The site on deoxyuridine 5'-triphosphate nucleotidohydrolase from Hydra vulgaris poses a problem of mixed chemistry. An N-terminal strand offers backbone hydrogen bonds between greasy and charged side chains, then runs into a loop containing glycines and small polar residues. A binder has to cover the nonpolar surface while replacing the water it strips from the polar groups.

Target sequence: MKTVKIIDTKGWSLYATKGSAAFDLRSTERKVILPYQRILISTGVFISEMDRDLQGWITSKSGLAIQNGITVLNSPGIIDSDYRDEIYVILYSSSIETYIVTVGQSIAQMTFVPFFLQKEFHGL

Starting minibinder, 63 residues: GWILIIARWIYENEDGDEVVVLYPVRYFDDDGDVEEEVVVVDSDSDSDKNVRLKYLEIEITIN

Predicted starting complex, target first:
């Protein structure tokens, strides 16, 4: 049995999807993304508990990717089980057009993935 | 295997007391069916009006 607890300071998150613990990450702010720009997006979401053999994965939304050229630059963005700061999303535009993120807009998704623990780490 | 999702809306009343509203609850089993059971848990506080949302807590349990 594995457990994760998530704090959403905006109260927008409701459900995980079937077969995974995926849910939308939404922007807390309006942001302008210029062509070929990287930008940080605040989500107001925190991990308050996560089992050591779980990690979070932040991935792109397919609609934003194909229709607007907006992707999560470091997909999958890994959230370690001991990460307790606000979750940010790194968005990248591959488009020649300016894109506007609106408040409350879903801009990424997060899932929780089991993995094999390593006994030793040498500077990740 | 199964997945249980519990959502807790945590409100703060005018006195600074926390008020918890539990819902919605979602359950996914190996058949992939989604079963919803909404459990409304009234607060034990004497507050009844001017509450502000503090945060939403989502607990996901996977077996």
């Amino acid at each position: 049995m594995k457990t994760v607890k998530i704090i959403d300071t905006k109260g927008w998150s409701l459900y995980a999807t079937k077969g995974s613990a995926a849910f939308d990450l939404r922007s807390t702010e309006r942001k302008v993304i210029l062509p070929y720009q990287r930008i940080l997006i605040s989500t107001g979401v925190f991990i308050s508990e996560m089992d050591r053999d779980l990690q979070g994965w932040i991935t792109s939304k397919s609609g934003l990717a194909i229709q607007n050229g907006i992707t999560v630059l470091n997909s999958p963005g890994i959230i370690d089980s001991d990460y307790r700061d606000e979750i940010y999303v790194i968005l990248y535009s591959s488009s020649i057009e300016t894109y506007i993120v609106t408040v409350g807009q879903s801009i990424a998704q997060m899932t929780f993935v089991p993995f094999f623990l390593q006994k030793e780490f040498h500077g990740l | 295997g199964w997945i249980l999702i519990i959502a807790r809306w945590i409100y703060e009343n005018e006195d600074g007391d926390e008020v918890v509203v539990l819902y919605p609850v979602r359950y996914f089993d190996d058949d992939g069916d989604v079963e919803e059971e909404v459990v409304v848990v009234d607060s034990d506080s004497d507050s009844d009006k001017n509450v502000r949302l503090k945060y939403l807590e989502i607990e996901i349990t996977i077996n």

All structures and binding outcomes here come from computation rather than measurement.

At the start, the binder's fourth strand pairs with the target: binder Leu56, Ile58, Ile60 and Ile62 make backbone hydrogen bonds with target Asp8, Ile6, Val4 and Lys2, respectively. Along the loop, binder Trp9 rests on target Leu14, and binder Phe28 on target Lys18.

## Design 1: R26I

Following R26I, the binder is predicted to hold the target about as tightly as the starting design. Binder Arg26, on the second strand, only grazes target Tyr15, and isoleucine makes no lasting contact, so there is probably little to lose. The starting design remains the running best.

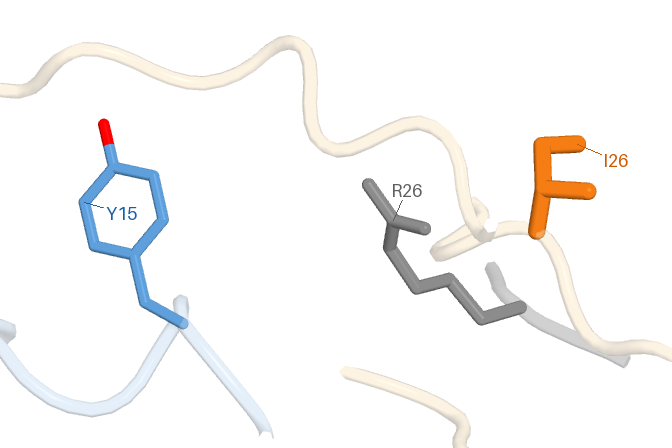
R26I beside target Tyr15, with the old side chain in gray, the new one in orange and target residues in blue. The close-ups each come from a single predicted structure, whose polar contacts are dashed; only those that persist from model to model count as bonds in the text.

## Design 2: L53F

If L53F is engineered into the binder, the target is expected to find it a tighter partner. On the binder's fourth strand, Leu53 just brushes target Lys10 and Gly11, whereas phenylalanine lies against both and against Thr9. A broad ring plausibly suits the backbone that glycine leaves exposed. L53F is carried forward.

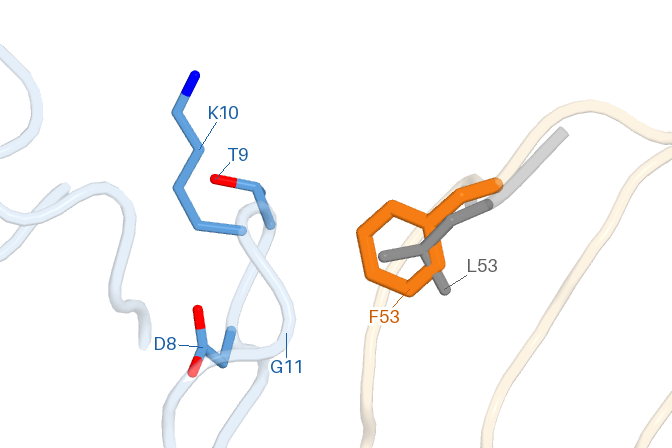
L53F with target Asp8, Thr9, Lys10 and Gly11.

## Design 3: R26M

With R26M, binding is expected to stay level with the running best. Binder Arg26 now hydrogen-bonds to the backbone of target Ala16, and methionine gives this up without finding a replacement. Binder Thr61 meanwhile gains contact with target Thr3. The bond seems dispensable in this setting, and the substitution is not kept.

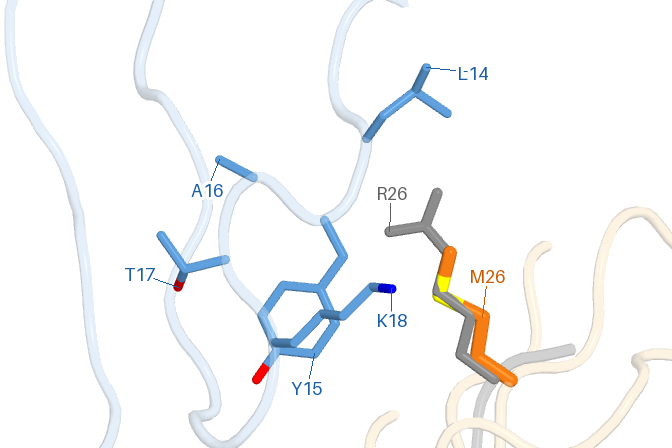
R26M near the target stretch from Leu14 to Lys18.

## Design 4: V19I, P24L and V51L

Following V19I, P24L and V51L, the binder is predicted to bind far more tightly. None of the old residues touches the target steadily, and of the new ones only Leu24, on the second strand, skims target Leu14. Binder Trp9 trades packing against target Gly11 for a hydrogen bond to its backbone, and binder Thr61 meets target Thr3.

These contacts hardly explain so large a gain. Replacing proline restores a backbone NH and may regularize the sheet, but no substitution is isolated here. All three are carried forward.

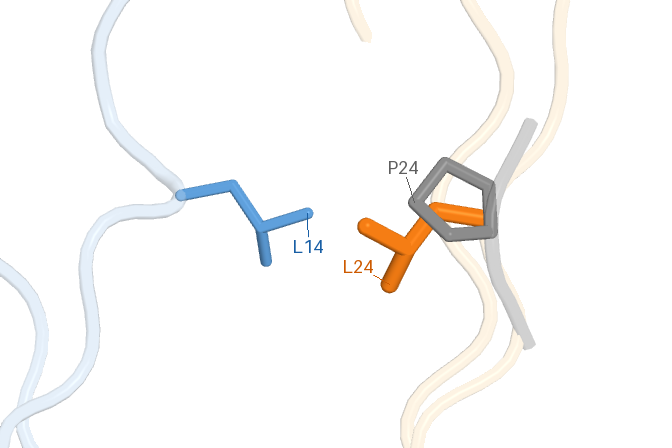
P24L beside target Leu14.

## Design 5: Y55R

If Y55R is introduced, the modelled binder becomes a tighter partner. Both side chains at this fourth-strand position lean on target Ile7, arginine presumably through its aliphatic stem. Binder Glu57 leaves Ile7, while farther away binder Arg26 bonds to the backbone of target Thr17, and binder Phe28 and Val34 reach target Ala21 and Gly19, respectively. The gain may therefore reflect better seating of the loop. Y55R joins the running best.

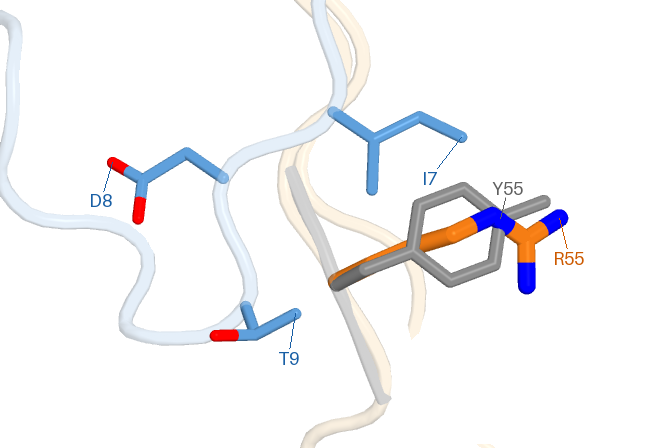
Y55R with target Ile7, Asp8 and Thr9.

## Design 6: F28I

Once F28I is made, binding is expected to remain about level. Binder Phe28, on the second strand, covers target Gly19, Ser20 and Ala21, while the shorter isoleucine has no stable contact. That ring packing apparently contributes less than its extent suggests. Phe28 stays.

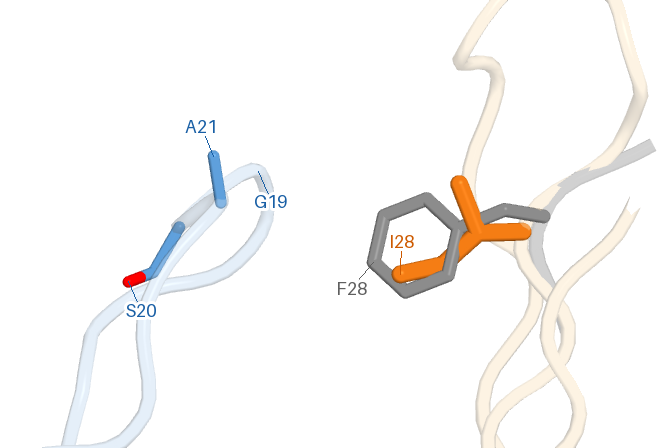
F28I with target Gly19, Ser20 and Ala21.

## Design 7: N13D, L24V and R26I

Following N13D, L24V and R26I, predicted binding is far weaker. Binder positions 13 and 24 lack steady target contact before and after. Removing Arg26 eliminates hydrogen bonds to the backbone of target Thr17 and Ser20, and binder Phe28 lifts off the loop, although binder Tyr23 gains target Leu14. Release of the loop is a plausible cause, but the loss cannot be assigned to one substitution. None is kept.

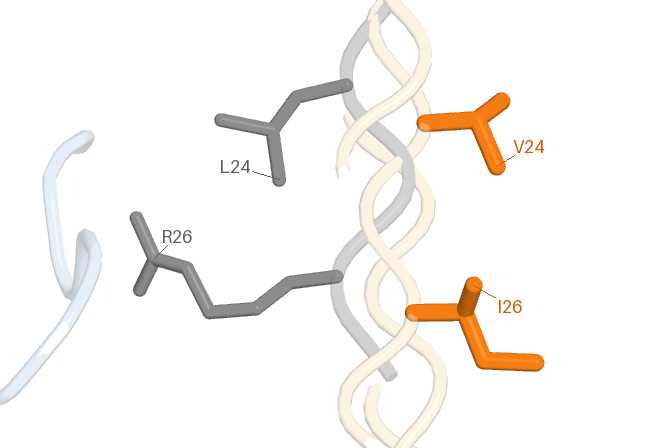
R26I and L24V, with the old binder laid onto the new pose and no target residue near enough to draw.

## Design 8: W9Y

If W9Y is engineered in, the target is predicted to find the binder a looser partner. Binder Trp9, on the first strand, both presses against target Gly11 and hydrogen-bonds to its backbone. Tyrosine sits on target Leu14 instead, and binder contacts with target Thr17 and Ala21 lapse. The indole probably places its donor where a phenol cannot. Trp9 is retained.

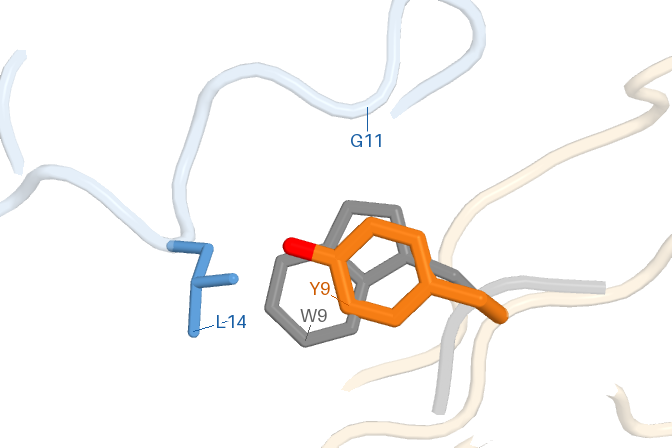
W9Y with target Gly11 and Leu14.

## Design 9: K54T

For the K54T variant, binding is expected to match the running best. Lysine and threonine at this fourth-strand position each only brush target Thr9, suggesting that neither length nor charge matters much. Lys54 stays.

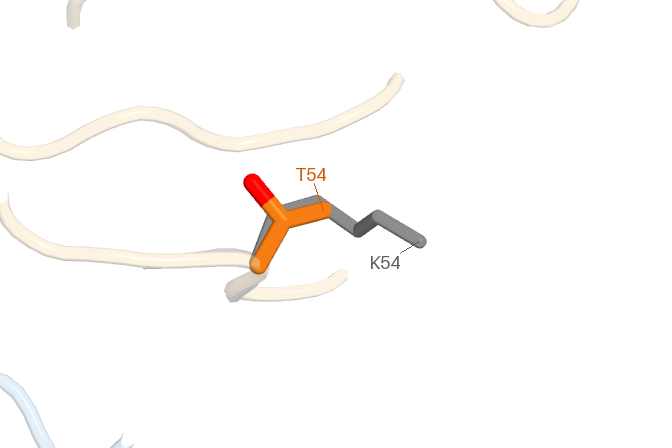
K54T, with no target residue near enough to draw.

## Design 10: F53W

Following F53W, the binder is computed to bind about as tightly as before. Tryptophan preserves the packing along target Thr9, Lys10 and Gly11 and adds a hydrogen bond to the Thr9 backbone, while binder Arg26 loses its bond to target Thr17. These changes may cancel, or an aromatic face may be all this position needs. Phe53 remains.

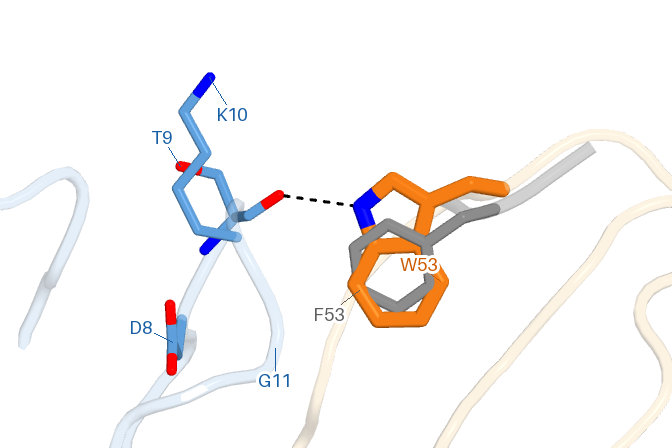
F53W with the target stretch from Asp8 to Gly11.

## Design 11: W9Y, V39K and V41K

If W9Y, V39K and V41K are combined, a looser partner is predicted. Binder positions 39 and 41 make no lasting target contact as either valine or lysine. Tyr9 touches target Gly11 and Leu14 but lacks tryptophan's hydrogen bond, and binder contacts with target Thr17, Gly19 and Ala21 fall away. The result resembles W9Y alone, so the lysines show no evident rescue. The design is set aside.

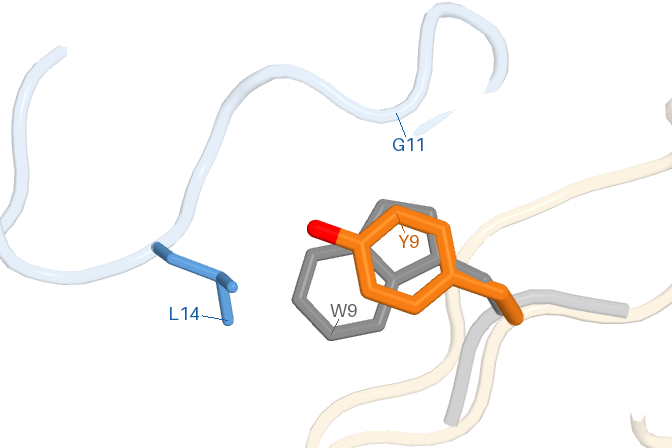
W9Y in the combined variant, with target Gly11 and Leu14.

## Design 12: A7W, L56K and I62Q

Once A7W, L56K and I62Q are made, binding is expected to decrease sharply. In the running best, binder Ala7 grazes target Leu14, Leu56 pairs with target Asp8 and rests against Gly11, and Ile62 pairs with target Lys2. The variant has no reliably predicted placement, so its contacts are unknown. Crowding at position 7 or a disturbed pairing strand could be responsible. All three are dropped.

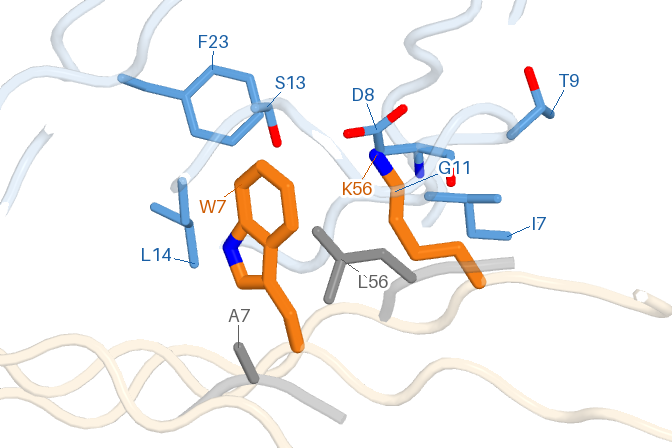
L56K and A7W laid onto the earlier design's pose, near target residues including Asp8, Gly11, Ser13 and Leu14.

## Design 13: E36V

Following E36V, the binder is predicted to bind less tightly. Neither residue at this third-strand position contacts the target steadily, yet binder Arg26 lets go of target Thr17, and binder Phe28 of target Gly19 and Ser20. The effect looks indirect, perhaps through electrostatics or the positioning of neighboring side chains. Glu36 is kept.

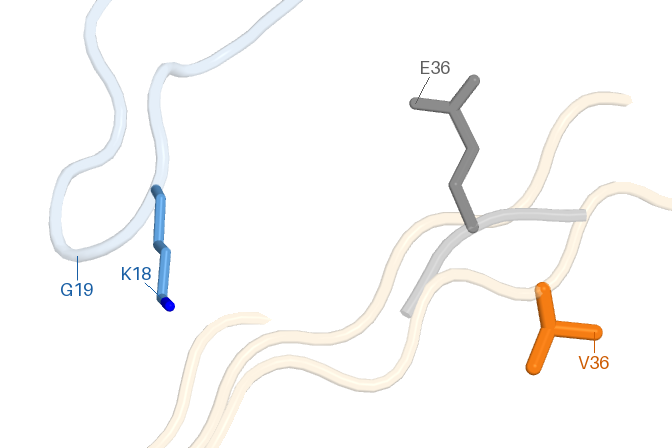
E36V with target Lys18 and Gly19.

## Design 14: F53L

If F53L restores the original leucine, the target is expected to find a looser partner. Packing across target Thr9, Lys10 and Gly11 shrinks to a light touch on the latter two, and a new contact between binder Ile60 and target Phe23 does not compensate. This mirrors design 2 and supports a role for the ring. Phe53 stays.

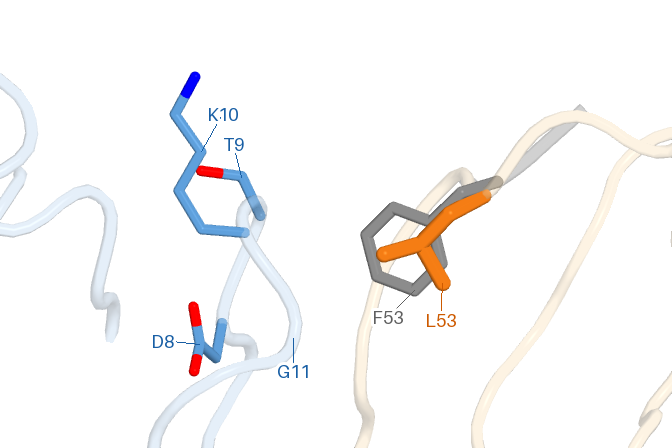
F53L beside target Asp8, Thr9, Lys10 and Gly11.

## Design 15: A7I

With A7I, binding is expected to decrease relative to the running best. This first-strand residue exchanges a faint contact with target Leu14 for one with Ser13. Binder Trp9 loses its hydrogen bond to target Gly11, and binder Ile58 and Val34 part from target Leu14 and Gly19, respectively. The added bulk may nudge the loop out of place. Ala7 is retained.

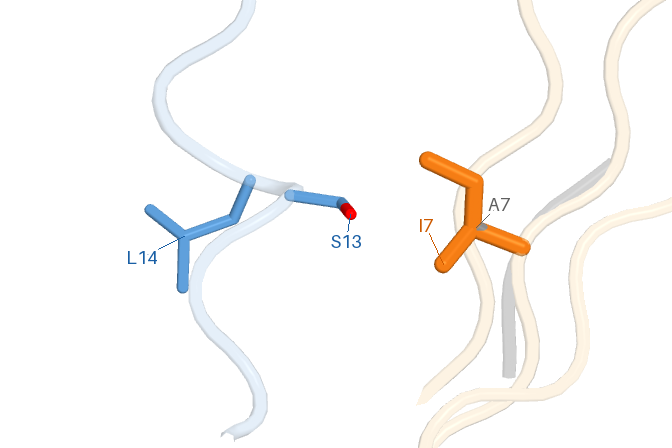
A7I with target Ser13 and Leu14.

## Design 16: W9R

Following W9R, the modelled binder holds the target less tightly. Arginine keeps the hydrogen bond to the backbone of target Gly11 but not the packing, and binder contacts with target Thr17, Gly19 and Ala21 are lost. Taken with the tyrosine variants, this suggests that position 9 needs a flat surface and a well-placed donor together. Trp9 stays.

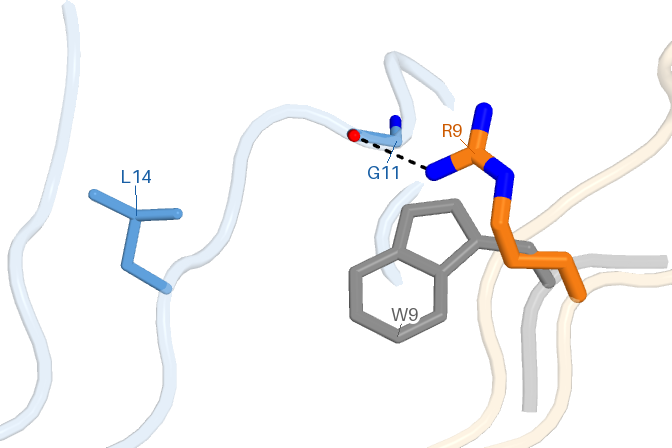
W9R with target Gly11 and Leu14.

## Design 17: F28W

If F28W is introduced, the binder is predicted to be a looser partner. The ring shifts from target Gly19, Ser20 and Ala21 to Lys18 and Gly19, while binder Arg26 loses target Thr17 and binder Val34 loses target Gly19. Since isoleucine is tolerated here, excess bulk is a likelier cause than lost ring contacts. The substitution is dropped.

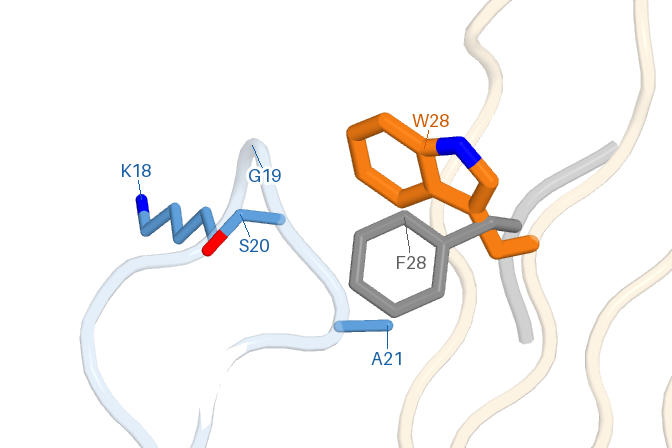
F28W with the target stretch from Lys18 to Ala21.

## Design 18: R26I, D46E and E59D

Once R26I, D46E and E59D are combined, binding is expected to decrease. Binder Ile26 rests on target Tyr15 in place of arginine's bonds to the Thr17 and Ser20 backbone, and binder Phe28 and Val34 lose loop contacts. Binder loop position 46 stays out of contact, and position 59 still meets target Lys5. Losing arginine is a plausible but unisolated cause. None is kept.

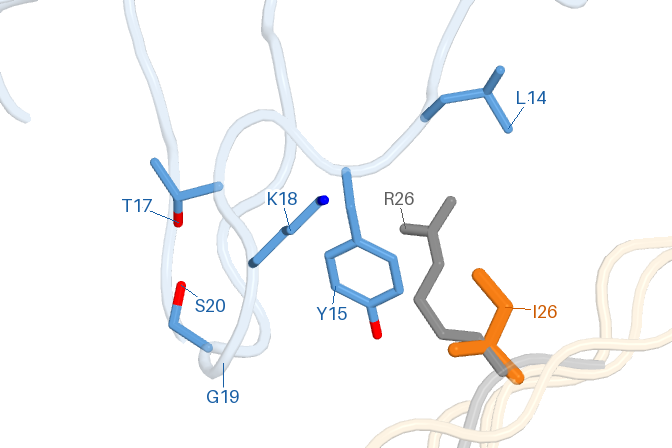
R26I near target residues including Tyr15, Thr17 and Ser20.

## What the target favors

The overall best is design 5, which carries V19I, P24L, V51L, L53F and Y55R. It is predicted to bind far better than the start, with a confidently modelled interface.

Final sequence: GWILIIARWIYENEDGDEIVVLYLVRYFDDDGDVEEEVVVVDSDSDSDKNLRFKRLEIEITIN

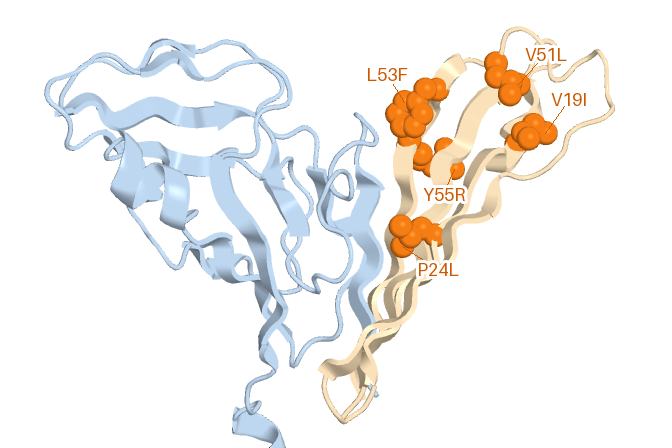
The whole final complex, with the target in pale blue, the binder in pale orange and side chains that differ from the start as orange spheres.

The predictions favor a binder whose Leu56, Ile58, Ile60 and Ile62 pair with the target's N-terminal strand. Around target Gly11, they favor an aromatic ring at binder position 53, either phenylalanine or tryptophan, and tryptophan at position 9 for both packing and hydrogen bonding. Arginine is preferred to tyrosine at binder position 55, and Ile19, Leu24 and Leu51 help as a group.

Farther along the target loop, the predictions support keeping binder Glu36 and, less certainly, Arg26, which is replaceable early but later bonds to target Thr17 and Ser20. They disfavor extra bulk at binder positions 7 and 28, leucine at 53, and tyrosine or arginine at 9.